Side-chain replacements in a minibinder against a Cellvibrionales antibiotic biosynthesis monooxygenase

A helical leucine, ringed by the binder's phenylalanines, is the most distinctive residue of this site on the antibiotic biosynthesis monooxygenase from Cellvibrionales. The binder is a helical protein of 64 residues. All structures and outcomes described here are computational predictions, and none has been tested by experiment.

Target sequence: MTTVVSARFKLHQDSWEDYLEAARIIIPPTRKEEGCVHYGITLDLIEDHVIWITEEWESEEHLMTHLGTSHVSDFLQKASGFQILDAEVKKYTVSEVGTIDV

Starting binder sequence: QDLLEFFYEFFKLLAKINRKVKDPGERKRIKKEIFKEFIKLVRSGLPPLFREYKEEVLRELGLR

Modelled complex:
């Protein structure tokens, strides 16, 4: 069943550029994973040094496989060096996905 | 009780260390230890033990 993740991170200014570089590294291999429908890291337009991660996976099993990859563990190692100041993570189990057709 | 929940707890713990531990050297040392333990527990199939580890870290630092 489709699984969506929405995460918000607040970074200290001193870690901002290092975070952006790490994000550029993790995105391409994540997008190539089986079952990855969407994986994006975006900047909040209003709140300084806030990013949003939006993920869509074809199943919870695909998400769990993703969390076990080397590119995720490499990111966690880098993240232990960042000044992450706040984190919020939500998972949504989706019963139906609708597309707006014209 | 899934793996994503333990990832979230890992990031929450890092954030608390970054906000509460003033000394940069101590902050870096503690976060490196937290990362090593988290990865060890995940690879050993024991992520629920991270909750007990987190509480011990916070207790030792006088953070709650």
């Amino acid at each position: 069943m489709t699984t969506v993740v929405s995460a918000r991170f607040k970074l200290h200014q001193d870690s901002w550029e290092d975070y952006l570089e790490a994000a550029r590294i993790i995105i391409p291999p994540t997008r190539k994973e089986e079952g990855c429908v969407h994986y994006g890291i975006t900047l909040d337009l209003i709140e300084d040094h806030v990013i949003w991660i939006t993920e869509e996976w074809e199943s919870e099993e695909h998400l769990m496989t993703h969390l076990g990859t080397s590119h995720v563990s490499d990111f966690l190692q880098k993240a232990s060096g960042f000044q992450i100041l706040d984190a919020e993570v939500k998972k949504y189990t989706v019963s139906e996905v609708g597309t707006i057709d014209v | 009780q899934d793996l994503l929940e333990f990832f979230y707890e890992f990031f929450k713990l890092l954030a608390k260390i970054n906000r509460k531990v003033k000394d940069p050297g101590e902050r870096k040392r503690i976060k490196k230890e937290i990362f090593k333990e988290f990865i060890k527990l995940v690879r050993s199939g024991l992520p629920p033990l991270f909750r007990e580890y987190k509480e011990e870290v916070l207790r030792e630092l006088g953070l709650r």

At the outset, the binder's Phe7, Phe10, Phe11, Phe35 and Phe38 gather around that leucine, target Leu76. The binder's first helix also follows a target loop and strand from Phe82 to Lys91, while its second helix lies near target Ser80. Each design is made from the current lead, initially the starting sequence, and compared with it.

With histidine in place of Phe7 and valine in place of Ala15, the first design is predicted to associate far less readily than the current lead. Both positions are on the first helix, where Phe7 rests against target Leu67, Val72 and Leu76, and Ala15 against target Ile84, Leu85 and Asp86. The variant has no reliable placement, so the effects of a more polar ring and a bulkier, branched side chain cannot be separated.

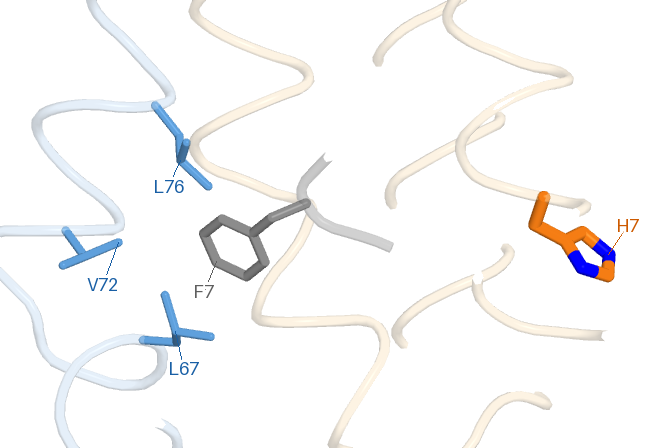
Histidine in place of Phe7, overlaid on the earlier pose, with the old side chain gray, the new one orange and target Leu67, Val72 and Leu76 blue. The close-ups each come from a single predicted structure, whose polar contacts are dashed; the text follows the consensus of the predictions, so the two can differ.

Phenylalanine in place of Leu4, together with histidine in place of Phe7, seems to hurt predicted binding severely. Leu4, near the start of the first helix, fits among target Val5, Leu67, Val89 and Lys91. A rigid ring may be too large for that space, but no dependable complex emerges, and the histidine is equally suspect.

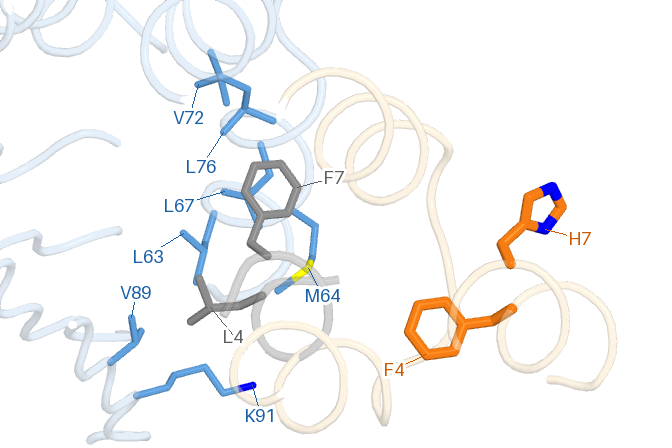
Phenylalanine in place of Leu4 and histidine in place of Phe7, overlaid on the earlier pose near target Leu67, Leu76 and Val89.

The modeled complex suggests that histidine in place of Phe7 and serine in place of Lys31 together tighten binding. His7 keeps target Leu67 and Leu76 but loses Val72. On the second helix, Ser31 still touches target Ser80 but lacks the lysine's hydrogen bonds to the backbone of target Ser80 and Phe82, while binder Arg27 gains a hydrogen bond to target Gln83. Neither replacement can be credited alone, and both are carried forward in the current lead. Since histidine is tolerated here, suspicion for the earlier losses shifts toward Val15 and Phe4.

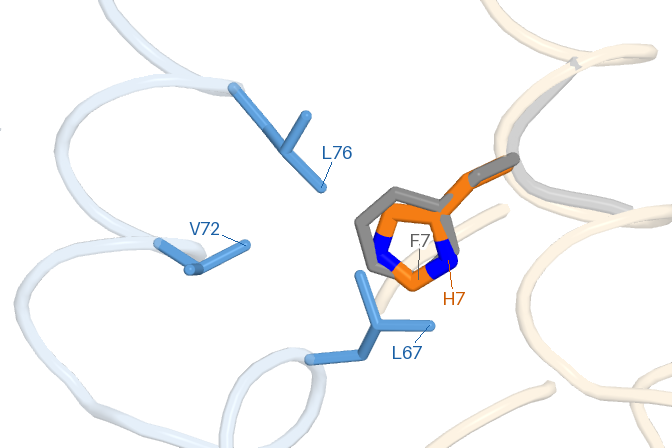
Histidine in place of Phe7, beside target Leu67, Val72 and Leu76.

Should phenylalanine in place of Leu4 and valine in place of Ala15 be adopted, the target is expected to be held far more weakly. No trustworthy pose is found. Both replacements enlarge side chains that already meet the target strand, so crowding is a reasonable inference.

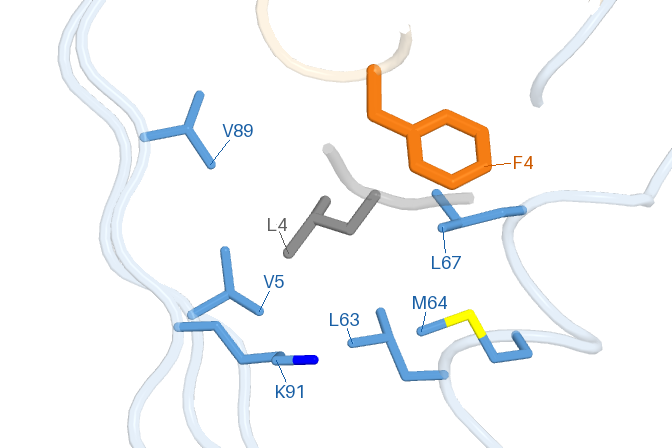
Phenylalanine in place of Leu4, overlaid on the earlier pose among target Val5, Leu67, Val89 and Lys91.

A design with valine in place of Ala15 and arginine in place of Lys54 is predicted to associate much less readily. Lys54, on the third helix, has no lasting contact with the target, and arginine preserves its charge. The variant cannot be placed with confidence, but valine, which favors helices less than alanine and sits at the interface, is the likelier cause.

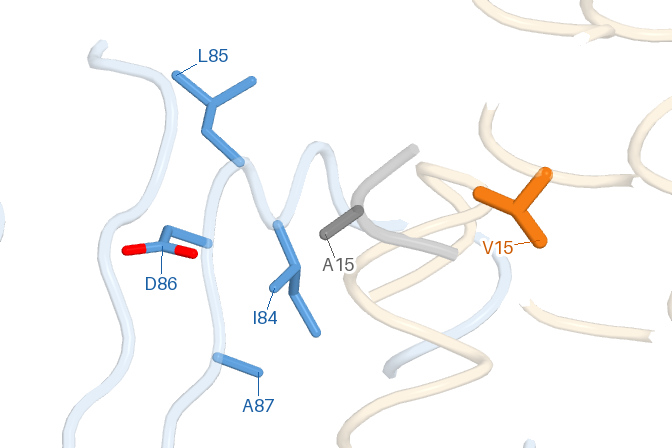
Valine in place of Ala15, overlaid on the earlier pose beside target Ile84, Leu85, Asp86 and Ala87.

Asparagine in place of Phe11, with serine in place of Ala15, seems to do great harm to modeled binding. Phe11 occupies a hydrophobic patch formed by target Phe9, Leu76 and Ile84. The new contacts are uncertain, but both replacements bring polar groups to positions that made nonpolar contacts, where shedding water would probably be costly.

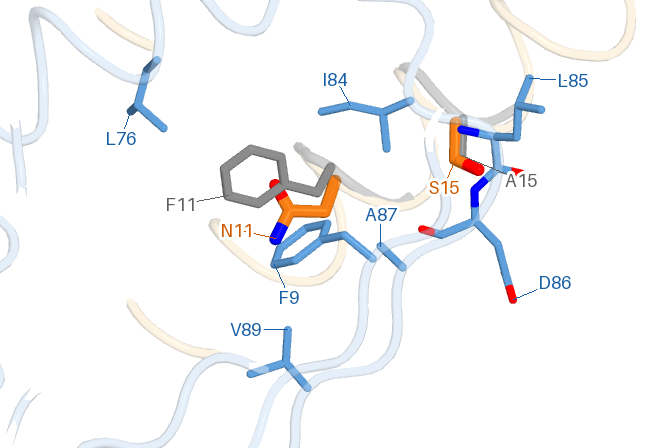
Asparagine in place of Phe11 and serine in place of Ala15, overlaid on the earlier pose near target Phe9, Leu76 and Ile84.

Modeling suggests that isoleucine in place of Tyr8 and tryptophan in place of Phe35 greatly loosen binding. Tyr8 lies along target Glu88 and Val89 and hydrogen bonds to the glutamate, while Phe35, on the second helix, covers target Leu76, Gln77 and Ser80. Isoleucine cannot make that bond and tryptophan needs more room, though without a reliable pose either could be responsible.

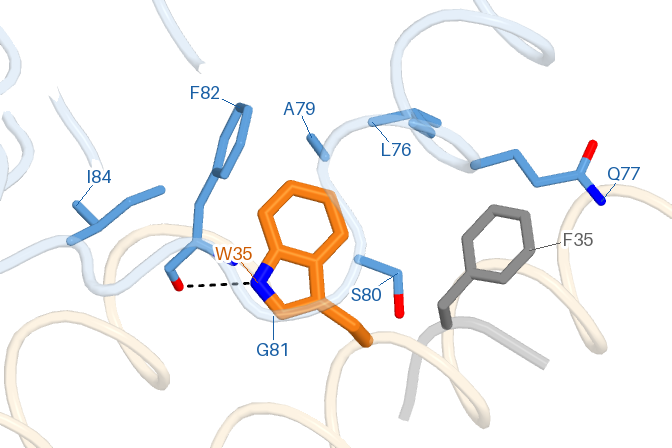
Tryptophan in place of Phe35, near target Leu76, Gln77, Ser80 and Phe82.

Should leucine in place of Lys12 and valine in place of Ile39 be adopted, the predicted hold on the target is weaker. Leu12 settles against target Ala87, which the lysine only grazed. Ile39 brushed target Ser73 and Leu76, whereas the shorter valine brushes only Ser73. Binder Tyr8 also trades its hydrogen bond with target Glu88 for one to the backbone of target Ala87, and packs there. The added packing apparently fails to offset the other changes.

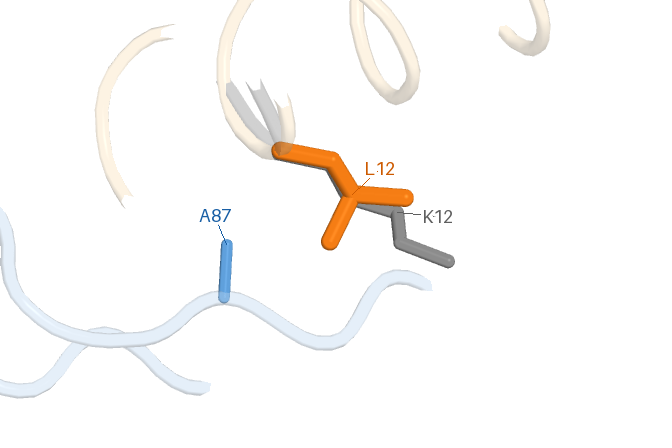
Leucine in place of Lys12, beside target Ala87.

The design with proline in place of Leu4 and methionine in place of Lys12 is predicted to associate far less readily. It yields no credible complex. Proline lacks a backbone amide hydrogen and has little of leucine's reach, so it may disturb the first helix and leave the space by target Val5 and Val89 unfilled. A contribution from methionine cannot be excluded.

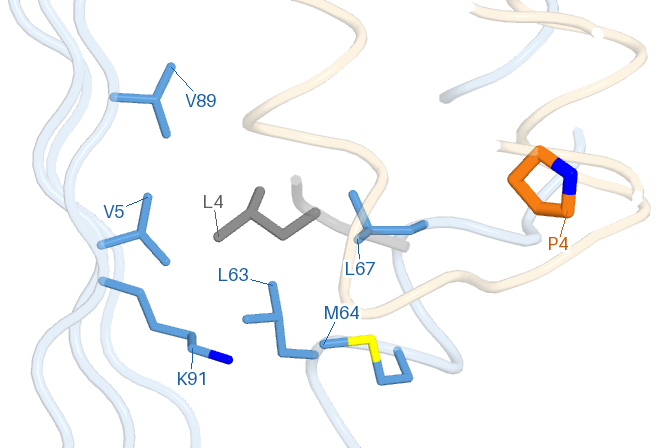
Proline in place of Leu4, overlaid on the earlier pose among target Val5, Leu67, Val89 and Lys91.

Valine in place of Leu3, with tryptophan in place of Asn18, seems to hurt computed binding badly. Leu3 leans on target Leu67, and Asn18, farther along the first helix, hydrogen bonds to the backbone of target Phe82 and Ile84. The variant's position is unresolved, but a bulky indole is unlikely to reproduce the bonds a small amide makes with this loop.

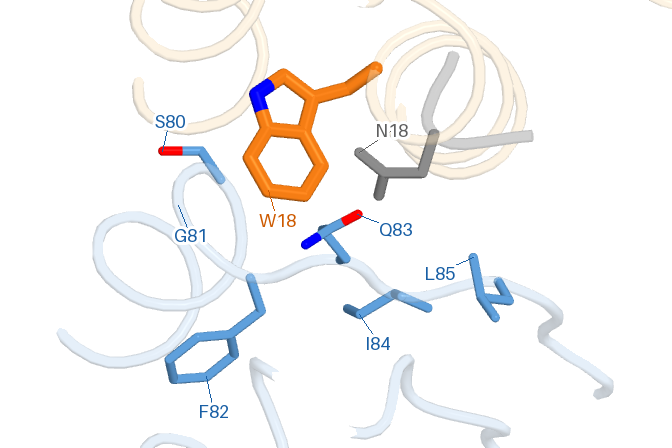
Tryptophan in place of Asn18, overlaid on the earlier pose beside target Phe82, Gln83 and Ile84.

The model suggests that phenylalanine in place of Tyr8 and leucine in place of Phe11 loosen binding sharply. Although both replacements are conservative, no convincing pose remains. One removes the hydroxyl that can bond to target Glu88, and the other removes the ring against target Phe9, Leu76 and Ile84. Hydrophobic character alone therefore appears insufficient for this pair of positions.

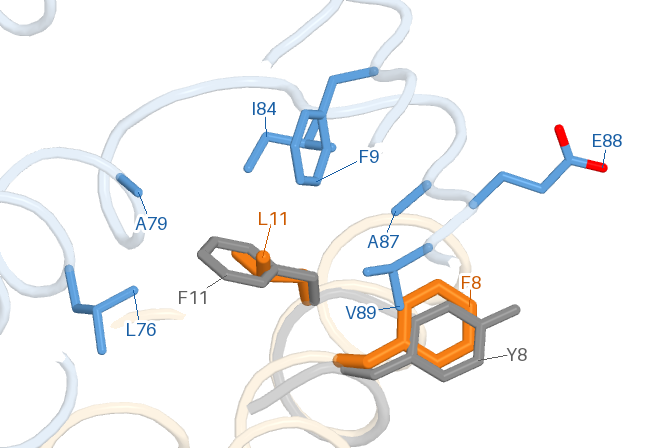
Leucine in place of Phe11 and phenylalanine in place of Tyr8, near target Phe9, Leu76, Ile84 and Glu88.

Should isoleucine in place of Phe11 and leucine in place of Arg43 be adopted, the target is expected to be held much more weakly. Arg43, on the second helix, only skims target Ser73, whereas Phe11 is central to the interface. The new contacts cannot be established, but asparagine, leucine and isoleucine at position 11 have each accompanied a large loss, which points to a need for the aromatic ring.

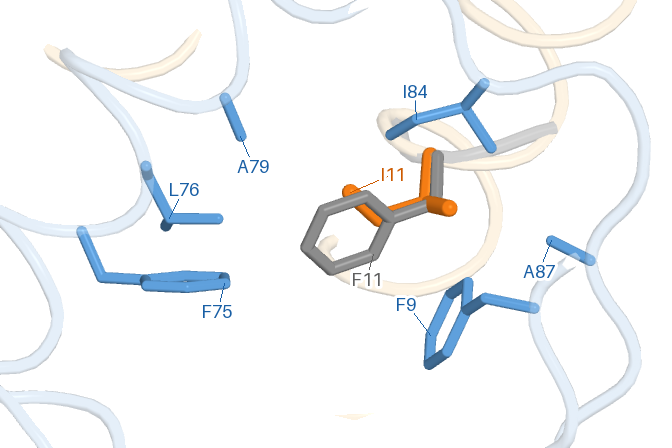
Isoleucine in place of Phe11, among target Phe9, Phe75, Leu76 and Ile84.

With glutamine in place of Tyr8 and methionine in place of Ala15, the binder is predicted to associate far less readily. It finds no well-defined position. Methionine suits helices, so any harm it does more plausibly comes from its bulk against target Ile84 to Asp86. Losing the tyrosine ring from target Glu88 and Val89 may also matter.

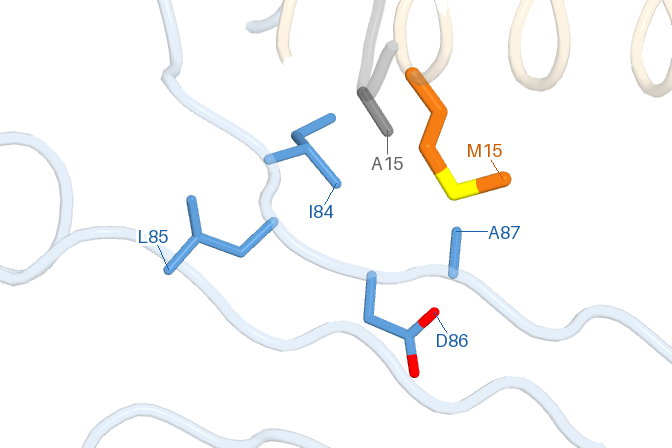
Methionine in place of Ala15, beside target Ile84, Leu85, Asp86 and Ala87.

Restoring phenylalanine in place of His7, with tryptophan in place of Phe35, seems to hurt predicted binding. Phe7 regains target Val72. Trp35 leaves target Gln77, spreads onto Ala79, Gly81 and Ile84, and hydrogen bonds to the backbone of target Phe82. Binder Ile39 now meets target Leu76, and binder Arg43 forms a salt bridge with target Asp74. However, binder Phe10 and Phe11 lose target Leu76, and binder Ala15 loses target Ile84. The larger ring may wedge the first helix away, giving up central packing for contacts of less value.

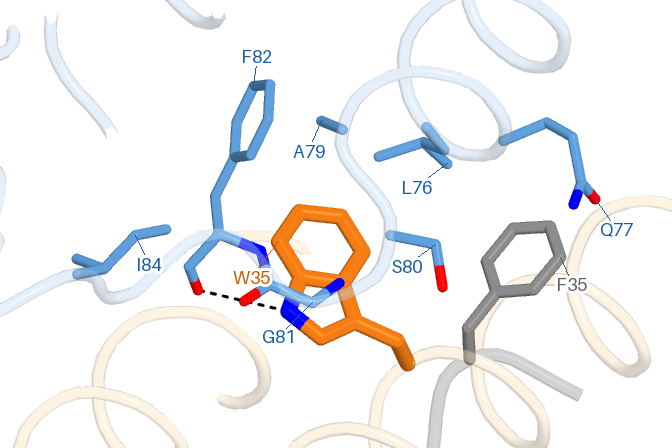
Tryptophan in place of Phe35, with target Leu76, Ala79, Ser80, Gly81, Phe82 and Ile84.

The modeled complex suggests that asparagine in place of Glu33 and methionine in place of Ile39 tighten binding. Both lie on the second helix. Met39 rests against target Ser73, where isoleucine only brushed target Ser73 and Leu76, and position 33 has no persistent target contact before or after. The hydrogen bond from binder Arg27 to target Gln83 disappears, so it seems dispensable. Methionine's flexible reach is a plausible explanation, although removing a negative charge could contribute. Both replacements pass into the current lead.

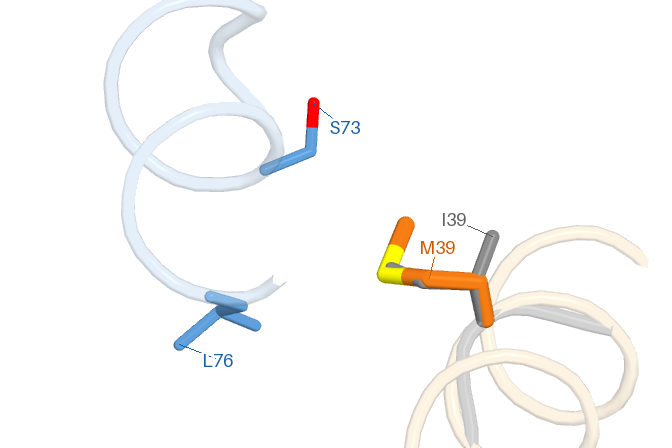
Methionine in place of Ile39, beside target Ser73 and Leu76.

Should valine in place of His7 and glutamine in place of Asn18 be adopted, the computed hold on the target is far weaker. Val7 no longer keeps contact with target Leu67 or Leu76. Gln18 still touches target Gln83 and Ile84 but loses the backbone hydrogen bonds, probably because its extra methylene misplaces the amide. Binder Ala15 and Arg19 also stop packing against target Leu85, and a salt bridge between binder Lys12 and target Asp86 is lost.

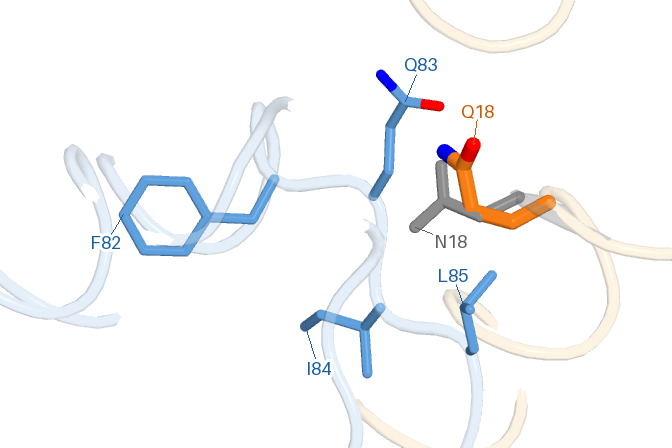
Glutamine in place of Asn18, beside target Phe82, Gln83, Ile84 and Leu85.

A design with valine in place of Ala15 and leucine in place of Glu26 is predicted to associate much less readily than the current lead. Glu26, on the second helix, does not engage the target consistently. No reliable complex is obtained, and crowding by valine against target Ile84 to Asp86 is again the simpler inference.

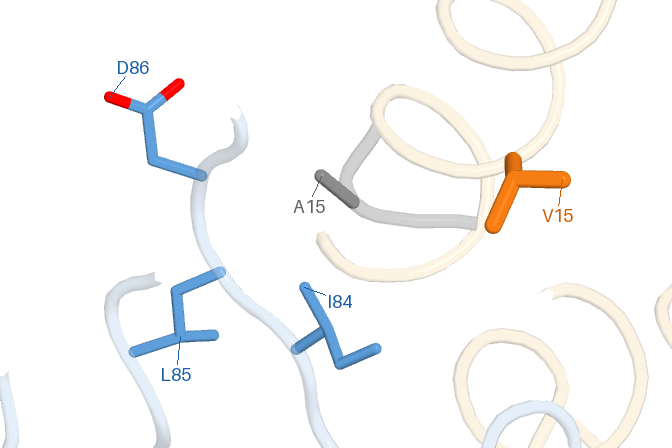
Valine in place of Ala15, overlaid on the earlier pose beside target Ile84, Leu85 and Asp86.

Phenylalanine in place of Leu4 and valine in place of Ala15, now made in the lead carrying Asn33 and Met39, seem to hurt predicted binding severely. The binder again lacks a dependable placement. The changes on the second helix apparently do not make room for larger side chains by target Val89 and Ile84.

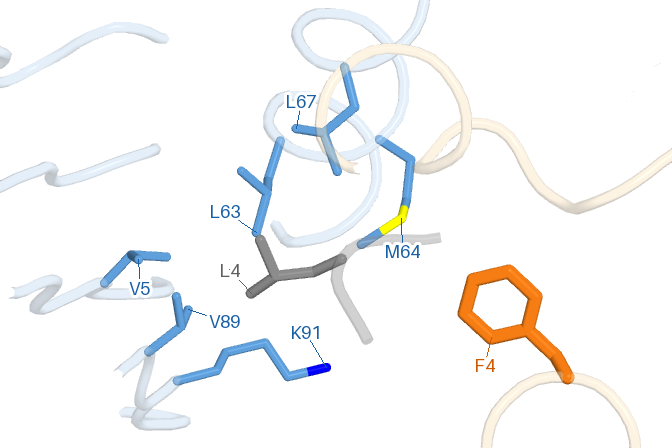
Phenylalanine in place of Leu4, overlaid on the earlier pose near target Val5, Leu63, Met64, Leu67 and Val89.

The best design overall carries histidine in place of Phe7, serine in place of Lys31, asparagine in place of Glu33 and methionine in place of Ile39. It is predicted to bind better than the starting design, and its interface is modeled with confidence.

Final binder sequence: QDLLEFHYEFFKLLAKINRKVKDPGERKRISKNIFKEFMKLVRSGLPPLFREYKEEVLRELGLR

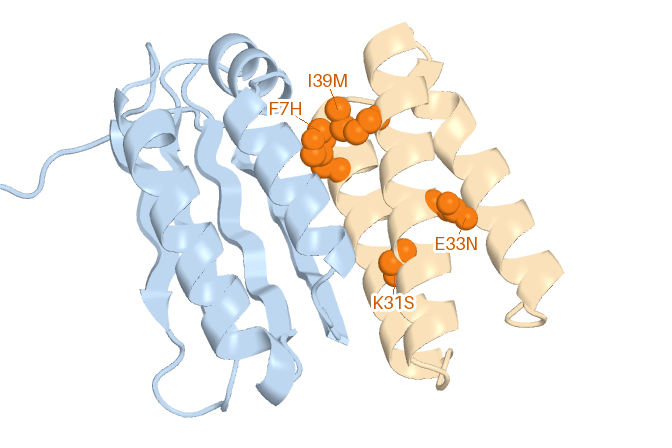
The whole final complex, with the target pale blue, the binder pale orange and the side chains that differ from the start as orange spheres.

Because replacements always came in pairs, the preferences of single positions remain inferences. The predictions favor an interface carried mainly by the binder's first helix: leucine at position 4 between target Leu67 and Val89, tyrosine at 8 along target Glu88 and Val89, phenylalanine at 11 in the patch around target Phe9 and Leu76, and a small alanine at 15 against target Ile84 to Asp86. Position 7 accepts a histidine or phenylalanine ring. Among polar contacts, they favor keeping binder Asn18 and Arg19 bonded to the target backbone and binder Lys12 near target Asp86.

On the second helix, the predictions favor phenylalanine at 35, which covers target Leu76 alongside binder Phe10 and Phe38, together with serine at 31, asparagine at 33 and methionine at 39. They disfavor phenylalanine or proline at 4, nonaromatic residues at 11, side chains larger than alanine at 15 or asparagine at 18, and added bulk that gains new contacts at the expense of the packing around target Leu76.